Scientist: The target is HicA, the toxin of a toxin-antitoxin pair from Pseudomonadota: MPDFEKLLKKLDDLTTSANTSCNEFTNLLIALGFQIENCGSAGHKIARHPAVSLIEYPNYNCGHNKGEAVKRPYIKKLYKFVKQHEEVIKEYLQ

The starting binder is a nanobody, numbered sequentially along its chain: QLQLVESGGGLVQPGGSLRLSCEASGSISSLDTMAWYRQAPGKQRELVAWIPPRFPPNYADSVKGRFTISRDNAKNTVYLQMNSLRPEDTAIYYCAAWKIGSLVSDGHWGKGTPVTVSS

Co-folded model of the target and the binder:
């Protein structure tokens, strides 16, 4: 099982990647303990973290086609959220 | 497979109380997050409360202070105590459970228990 530090490093690397697929990004968030829900429009996703908050959560969009690259601002938003809450997320995964 | 069965719904007047129960047919490990969702007719299903393993419960703003989620792992049961009920709380209430990290749609879902808050 990857430890939190390796997962966080992977997420950080994705913030500057040109070609992150929806599956790659979503699977990394799942490994970080997020619950992922499709919402409303196609490709739009809600990422709630049980250790953090039910009501304050980031979202992202995977575009119209599965496998399309995820735009870097979404990846950076999720990285910032994980960094902001890293102690509780780390504890949740133990 | 884990199966979830809700009970305790019914008709209640505004300001009243109900206690919902959700009994699991298999063990609910400390790793599973348990939650209550609700869906009113014509509306999207919404998350009401959840209780992750080893972490405090969380609530939607609309129910905070009125609803309390709790779990009894020895009885494989999660509860939702609903106080000060309002007509807008009328919905079918669903119990759900997931392992750490998941798609919401891949969870274990109960069939729901209806709650009607009306004069």
């Amino acid at each position: 099982m990857p430890d939190f530090e390796k997962l966080l490093k992977k997420l950080d690397d994705l913030t500057t990647s040109a070609n992150t697929s929806c599956n790659e990004f979503t699977n990394l968030l799942i490994a970080l303990g997020f619950q992922i829900e499709n919402c409303g429009s196609a490709g739009h996703k809600i990422a709630r973290h049980p250790a953090v908050s039910l009501i304050e959560y980031p979202n992202y969009n995977c575009g119209h086609n599965k496998g399309e690259a995820v735009k870097r601002p979404y990846i950076k938003k999720l990285y910032k959220f994980v960094k902001q809450h890293e102690e509780v997320i780390k504890e949740y995964l133990q | 497979q884990l199966q979830l069965v809700e009970s305790g719904g019914g008709l209640v007047q505004p300001g009243g109380s109900l206690r919902l129960s959700c009994e699991a047919s298999g063990s609910i490990s400390s790793l599973d997050t348990m939650a209550w969702y609700r869906q009113a007719p014509g509306k999207q299903r919404e998350l009401v409360a959840w209780i992750p393993p080893r972490f405090p419960p969380n609530y939607a703003d609309s129910v905070k202070g009125r609803f309390t989620i709790s779990r009894d792992n020895a009885k494989n049961t999660v509860y939702l105590q609903m106080n000060s009920l309002r007509p807008e709380d009328t919905a079918i209430y669903y119990c759900a459970a997931w392992k750490i990290g998941s798609l919401v749609s891949d969870g274990h879902w109960g069939k729901g228990t209806p709650v009607t808050v009306s004069s």

Colleague: Every structure and outcome here comes from prediction, and none from a binding measurement.

Scientist: What does the first trial, L31I/F55R/W98Y, do to the nanobody?

Colleague: It is predicted to be very harmful, leaving no reliable binding pose. Binder L31 has no steady contact, but F55 rests against target A51, E91 and Y92, and W98 against target Q35. Disturbing either aromatic contact could be responsible.

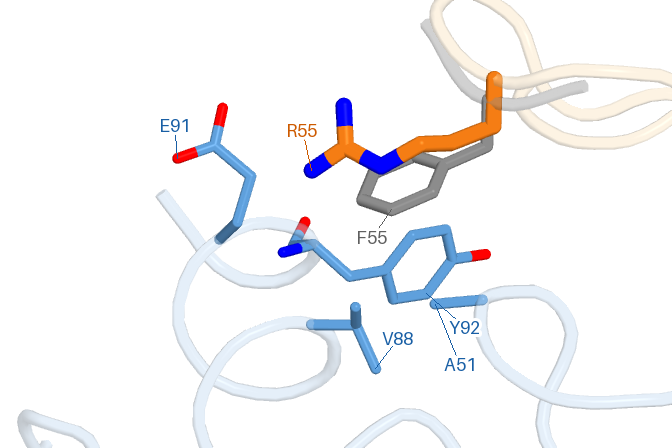
F55R overlaid on the earlier pose near target A51, E91 and Y92, with the old side chain gray, the new orange and target residues blue. Dashes in these pictures mark polar contacts in a single prediction; the text goes by what most predictions agree on, which may be fewer bonds.

Scientist: And W98F alone?

Colleague: Computed binding goes up, and this becomes the template, the design that further changes build on. Both rings at this CDR3 position lie against target Q35. The smaller one may fit more easily, though the contacts don't show why.

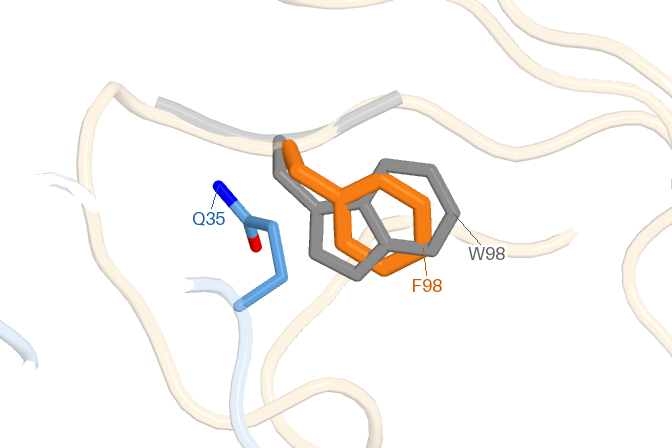
W98F beside target Q35.

Scientist: How does P52A/P53L/G101S fare?

Colleague: It is a far poorer predicted binder, with no dependable placement. In the template, CDR2's P52 meets target P50 and P53 grazes target Y92, while CDR3's G101 skims target I30 and G33 to Q35. Replacing prolines and a glycine may reshape both loops.

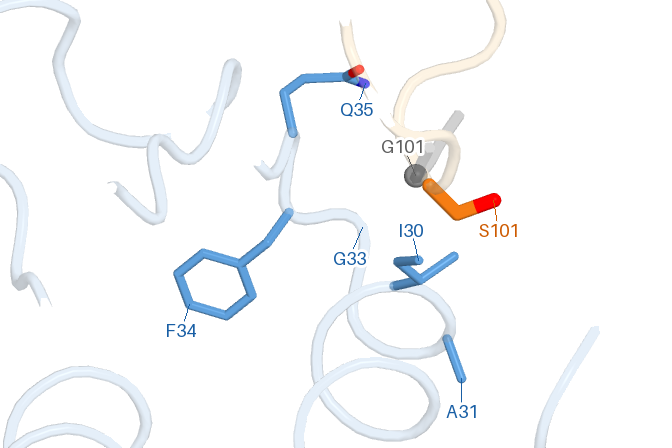
G101S overlaid on the earlier pose near target I30, G33, F34 and Q35.

Scientist: What about W50L/G101L?

Colleague: That is expected to reduce affinity sharply, and the pose becomes uncertain. Binder W50 in CDR2 spans target Q35, R48, H49, P50 and L54. Leucine probably cannot cover that surface, and a second leucine may crowd the space around binder position 101.

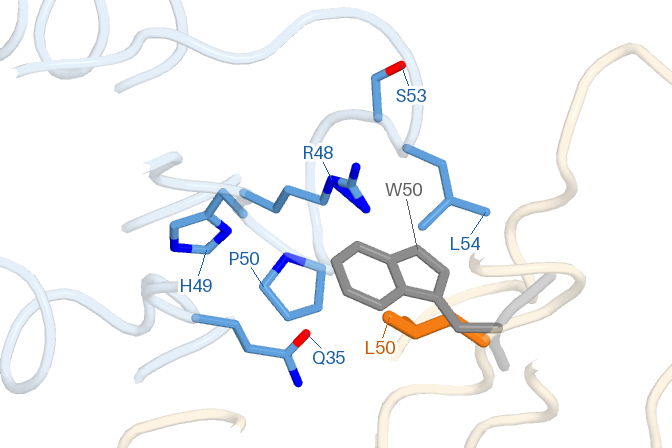
W50L among target Q35, R48, H49, P50 and L54.

Scientist: And F98L/K99H/L103I, all in CDR3?

Colleague: Computed binding drops steeply, with no clear docking. Template F98 touches target Q35, K99 makes a backbone hydrogen bond to that same residue, and L103 nestles against target I30 and I36. All these contacts are put at risk together, so no single change can be blamed.

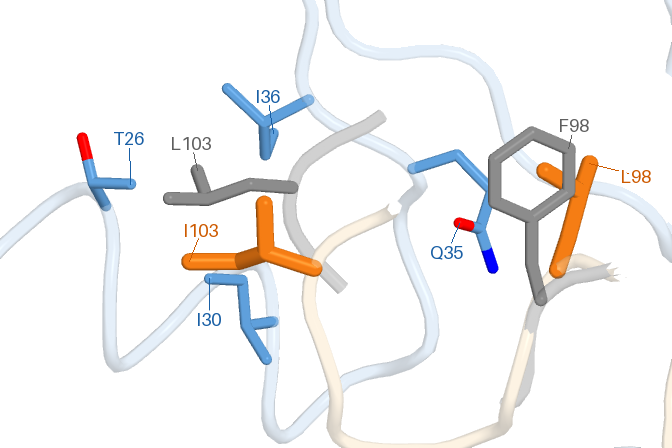
L103I and F98L overlaid on the earlier pose near target I30, Q35 and I36.

Scientist: What happens with W50V/F98Q/G101M?

Colleague: It is predicted to be very harmful, and no convincing complex forms. The binder loses both rings that meet target Q35, and a long side chain replaces its glycine. Lost packing and crowding are both plausible causes.

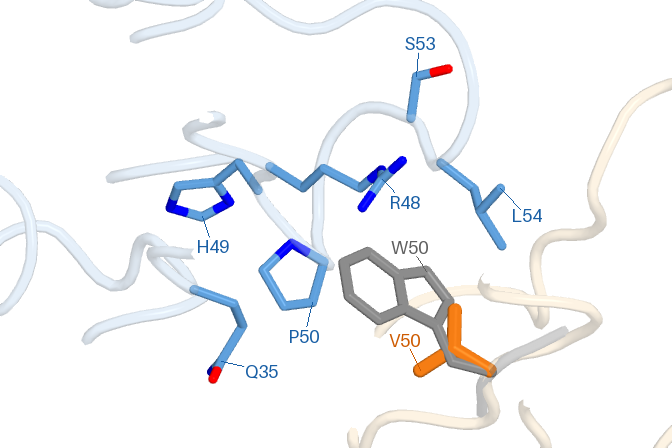
W50V overlaid on the earlier pose near target Q35, R48, P50 and L54.

Scientist: How about L103I/S105E?

Colleague: The pair is expected to enhance affinity, and both changes enter the template. Binder I103 keeps leucine's hydrophobic contacts with target I30 and I36. Where S105 has no steady partner, E105 lies against target N38 and hydrogen bonds to its backbone. That may outweigh the like charge of nearby target E37, although neither change is tested alone.

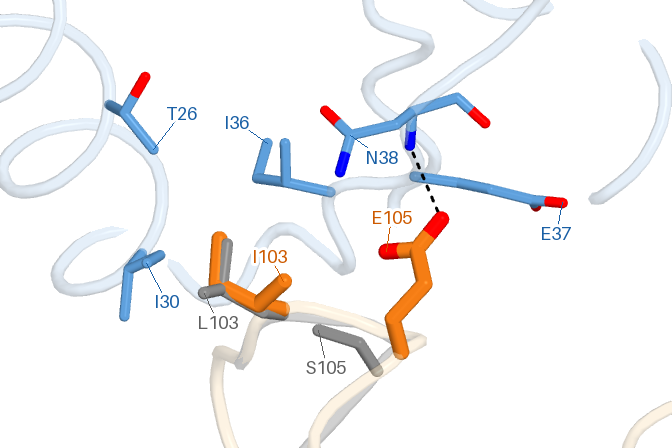
L103I and S105E near target I30, I36, E37 and N38.

Scientist: What does T33P/N58R/S102R do?

Colleague: Computed binding goes far down, without a trustworthy pose. Template T33 grazes target P50 and Y92, and N58 contacts target L54. Binder S102 pairs its backbone with those of target F34 and I36, and hydrogen bonds to target Q35. Proline might distort CDR1, or the arginines might not fit.

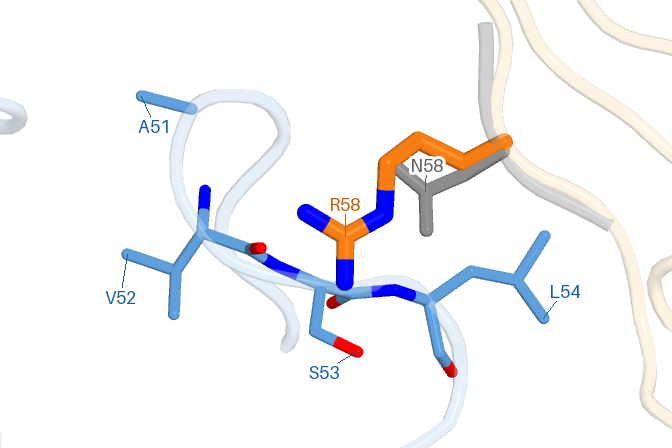
N58R overlaid on the earlier pose near target S53 and L54.

Scientist: And P52Y by itself?

Colleague: It gives a much poorer predicted binder. The compact proline sits against target P50, whereas the tyrosine variant cannot be placed reliably. This part of CDR2 probably lacks room for a large ring.

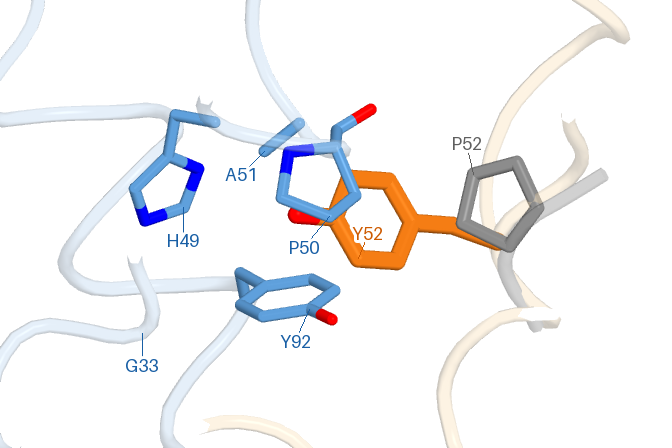
P52Y overlaid on the earlier pose near target H49, P50 and Y92.

Scientist: What comes of I100P/I103Y?

Colleague: It is predicted to be harmful. Binder I100 leans on target Y92, but proline only brushes Y92 and Q35. Binder Y103 retains target I30 and I36 and adds T26, while E105 loses its packing against target N38 and trades the backbone hydrogen bond for another to that residue. CDR3 may shift, costing more than the added contact returns.

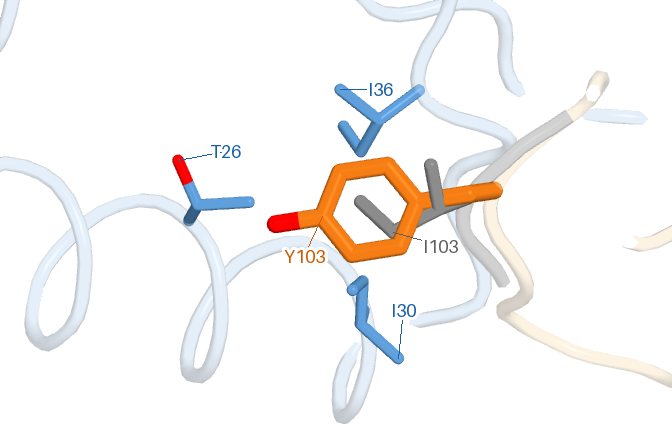
I103Y beside target T26, I30 and I36.

Scientist: How does R54Y fare?

Colleague: It is expected to reduce affinity greatly, leaving the docking unresolved. In this template, CDR2's R54 makes only glancing contact with target E91, Y92 and Q94, so the contacts don't explain so large a loss. Its positive charge near target E91 might matter.

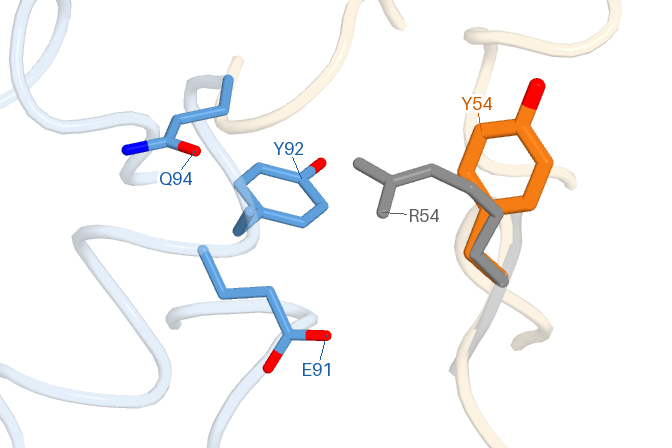
R54Y overlaid on the earlier pose near target E91, Y92 and Q94.

Scientist: And F98Y/E105L?

Colleague: Computed binding falls a long way, with no settled pose. Tyrosine adds a hydroxyl to the ring facing target Q35, and leucine cannot make glutamate's side-chain hydrogen bond to target N38. Either could account for the loss.

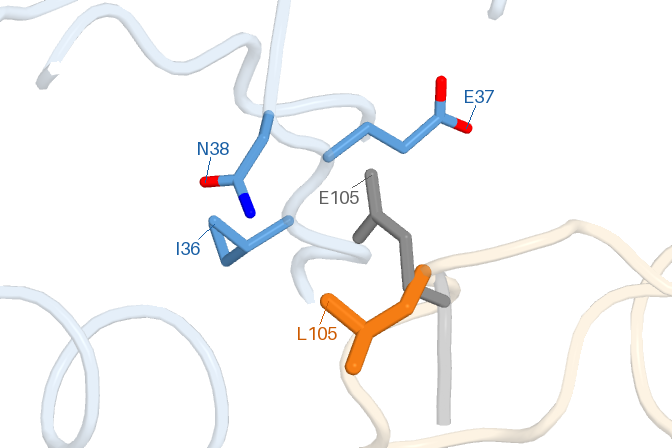
E105L near target I36, E37 and N38.

Scientist: What about P52A/N58D/S102T?

Colleague: This is a better predicted binder and becomes the template. Binder A52 only lightly touches target P50 and Y92. D58 keeps asparagine's contact with target L54 and adds a hydrogen bond to its backbone. T102 preserves the backbone pairing with target F34 and I36, and rests against Q35 instead of hydrogen bonding to it.

Elsewhere, binder T33 gains a hydrogen bond to target Q35 as K99 loses its own, and W50 reaches target S53. Aspartate is a good hydrogen bond acceptor and threonine suits extended strands, but the credit cannot be divided. P52A, like L103I, shows that a change from a losing combination can belong to a winning one.

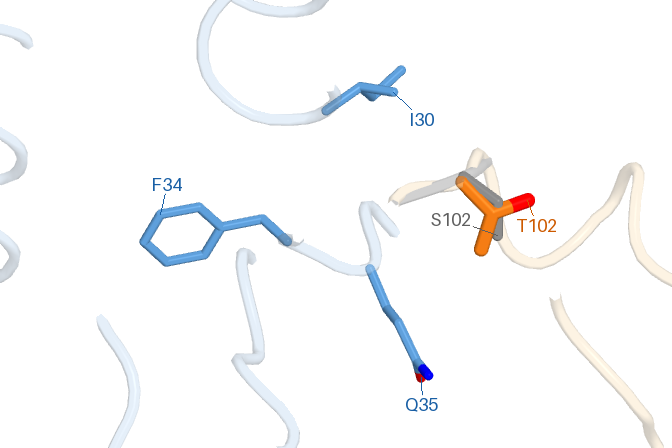
S102T near target I30, F34 and Q35.

Scientist: What does D58N/T102S/I103R do?

Colleague: It is predicted to be very harmful, and the binder has no reliable position. Two changes reverse those that brought the bond to target L54 and the packing against Q35. Since an earlier template docks with N58 and S102, the likelier culprit is the charged arginine facing hydrophobic target I30 and I36.

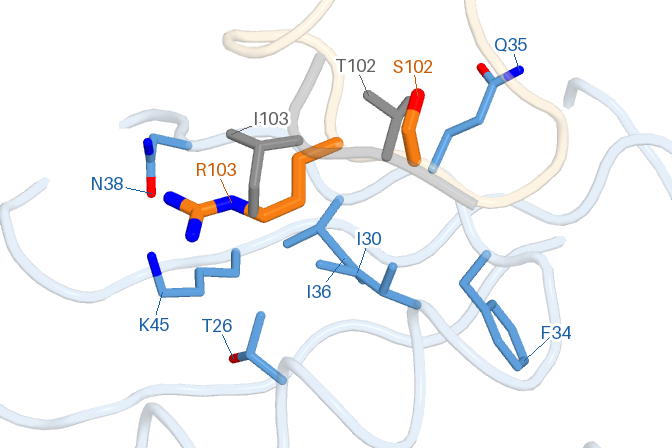
I103R and T102S overlaid on the earlier pose near target I30, F34, Q35 and I36.

Scientist: And Y59F/F98E/E105Y?

Colleague: Expected affinity is much reduced, and the complex is uncertain. Template Y59 only skims target L54 and I55. Replacing the ring against target Q35 with a charge, or losing the glutamate bonded to target N38, seems more consequential.

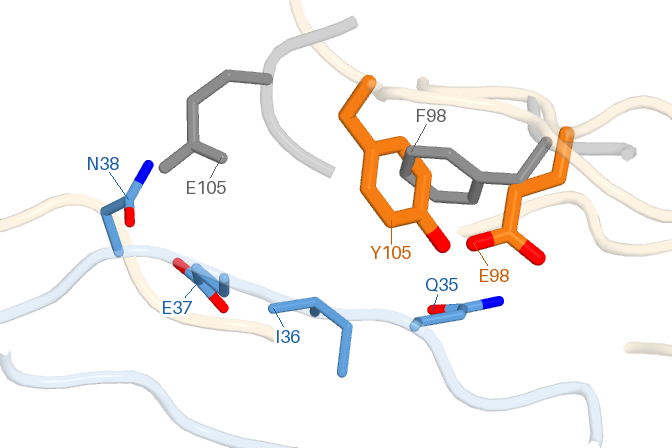
E105Y and F98E overlaid on the earlier pose near target Q35, E37 and N38.

Scientist: How about D32N/I100R?

Colleague: Computed binding stays about level, so the template stands. In CDR1, N32 touches and hydrogen bonds to target Y92 just as aspartate does. Binder R100 keeps isoleucine's contact with Y92, reaches target L93 and bonds to its backbone, while R54 gains a bond to the backbone of target Q94. Extra contacts need not improve a prediction.

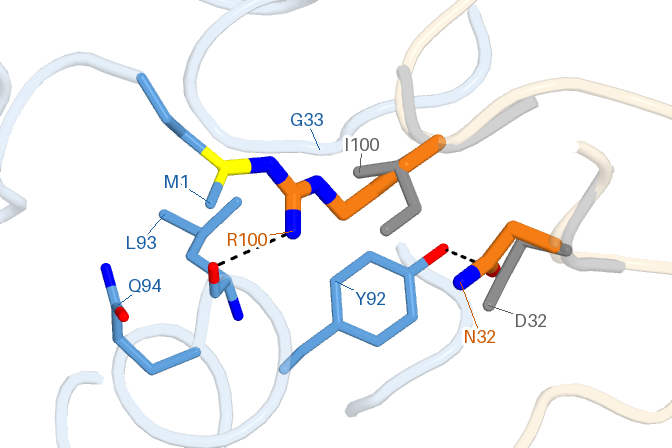
I100R and D32N near target Y92, L93 and Q94.

Scientist: What happens with Y59G?

Colleague: It is predicted to be harmless, though no improvement, and is not carried forward. Tyrosine and glycine both merely brush target L54 and I55, suggesting that this ring contributes little to the interface.

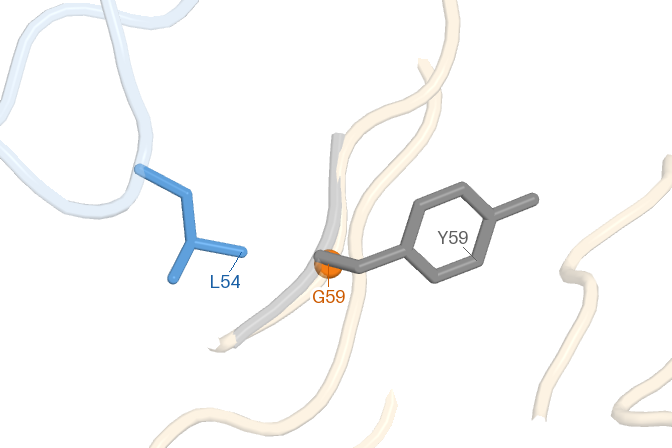
Y59G beside target L54.

Scientist: Which design is best overall?

Colleague: The one carrying P52A/N58D/W98F/S102T/L103I/S105E is a far better predicted binder than the start, with a confidently modelled interface: QLQLVESGGGLVQPGGSLRLSCEASGSISSLDTMAWYRQAPGKQRELVAWIAPRFPPDYADSVKGRFTISRDNAKNTVYLQMNSLRPEDTAIYYCAAFKIGTIVEDGHWGKGTPVTVSS

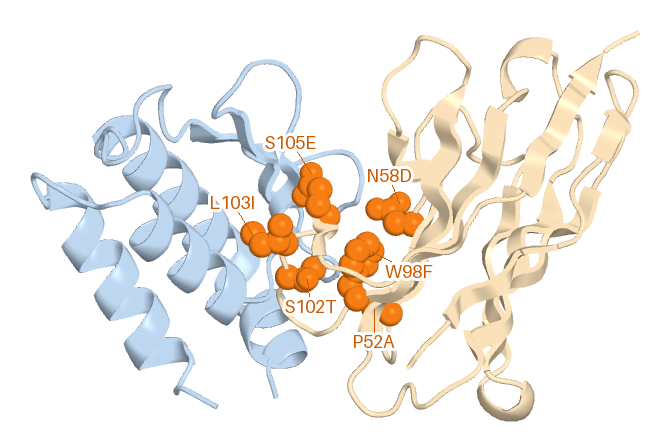
The final complex, with the target pale blue, the binder pale orange and side chains that differ from the start as orange spheres.

Scientist: So what does this target want from a binder?

Colleague: The predictions favor a CDR3 whose backbone at 102 and 104 pairs with target F34 and I36. Around that pairing, they favor phenylalanine at 98 against target Q35, the only gain isolated in a single change. The better designs also have threonine or serine at 102, an aliphatic residue at 103 against target I30 and I36, and glutamate at 105 to reach target N38.

In CDR2, they favor keeping the broad W50 ring and R54, with a small residue at 52 and aspartate at 58 for the backbone of target L54. Binder D32, F55 and I100 surround target Y92. From the framework, L47 meets target R48 and L54, and R45 forms a salt bridge with target E37.

The binder tolerates Y59G and D32N/I100R, but the predictions clearly disfavor tyrosine at 52 or 54. They also caution against shrinking W50, enlarging G101, removing the ring at 98 or placing arginine at 103, although that evidence comes only from combined changes.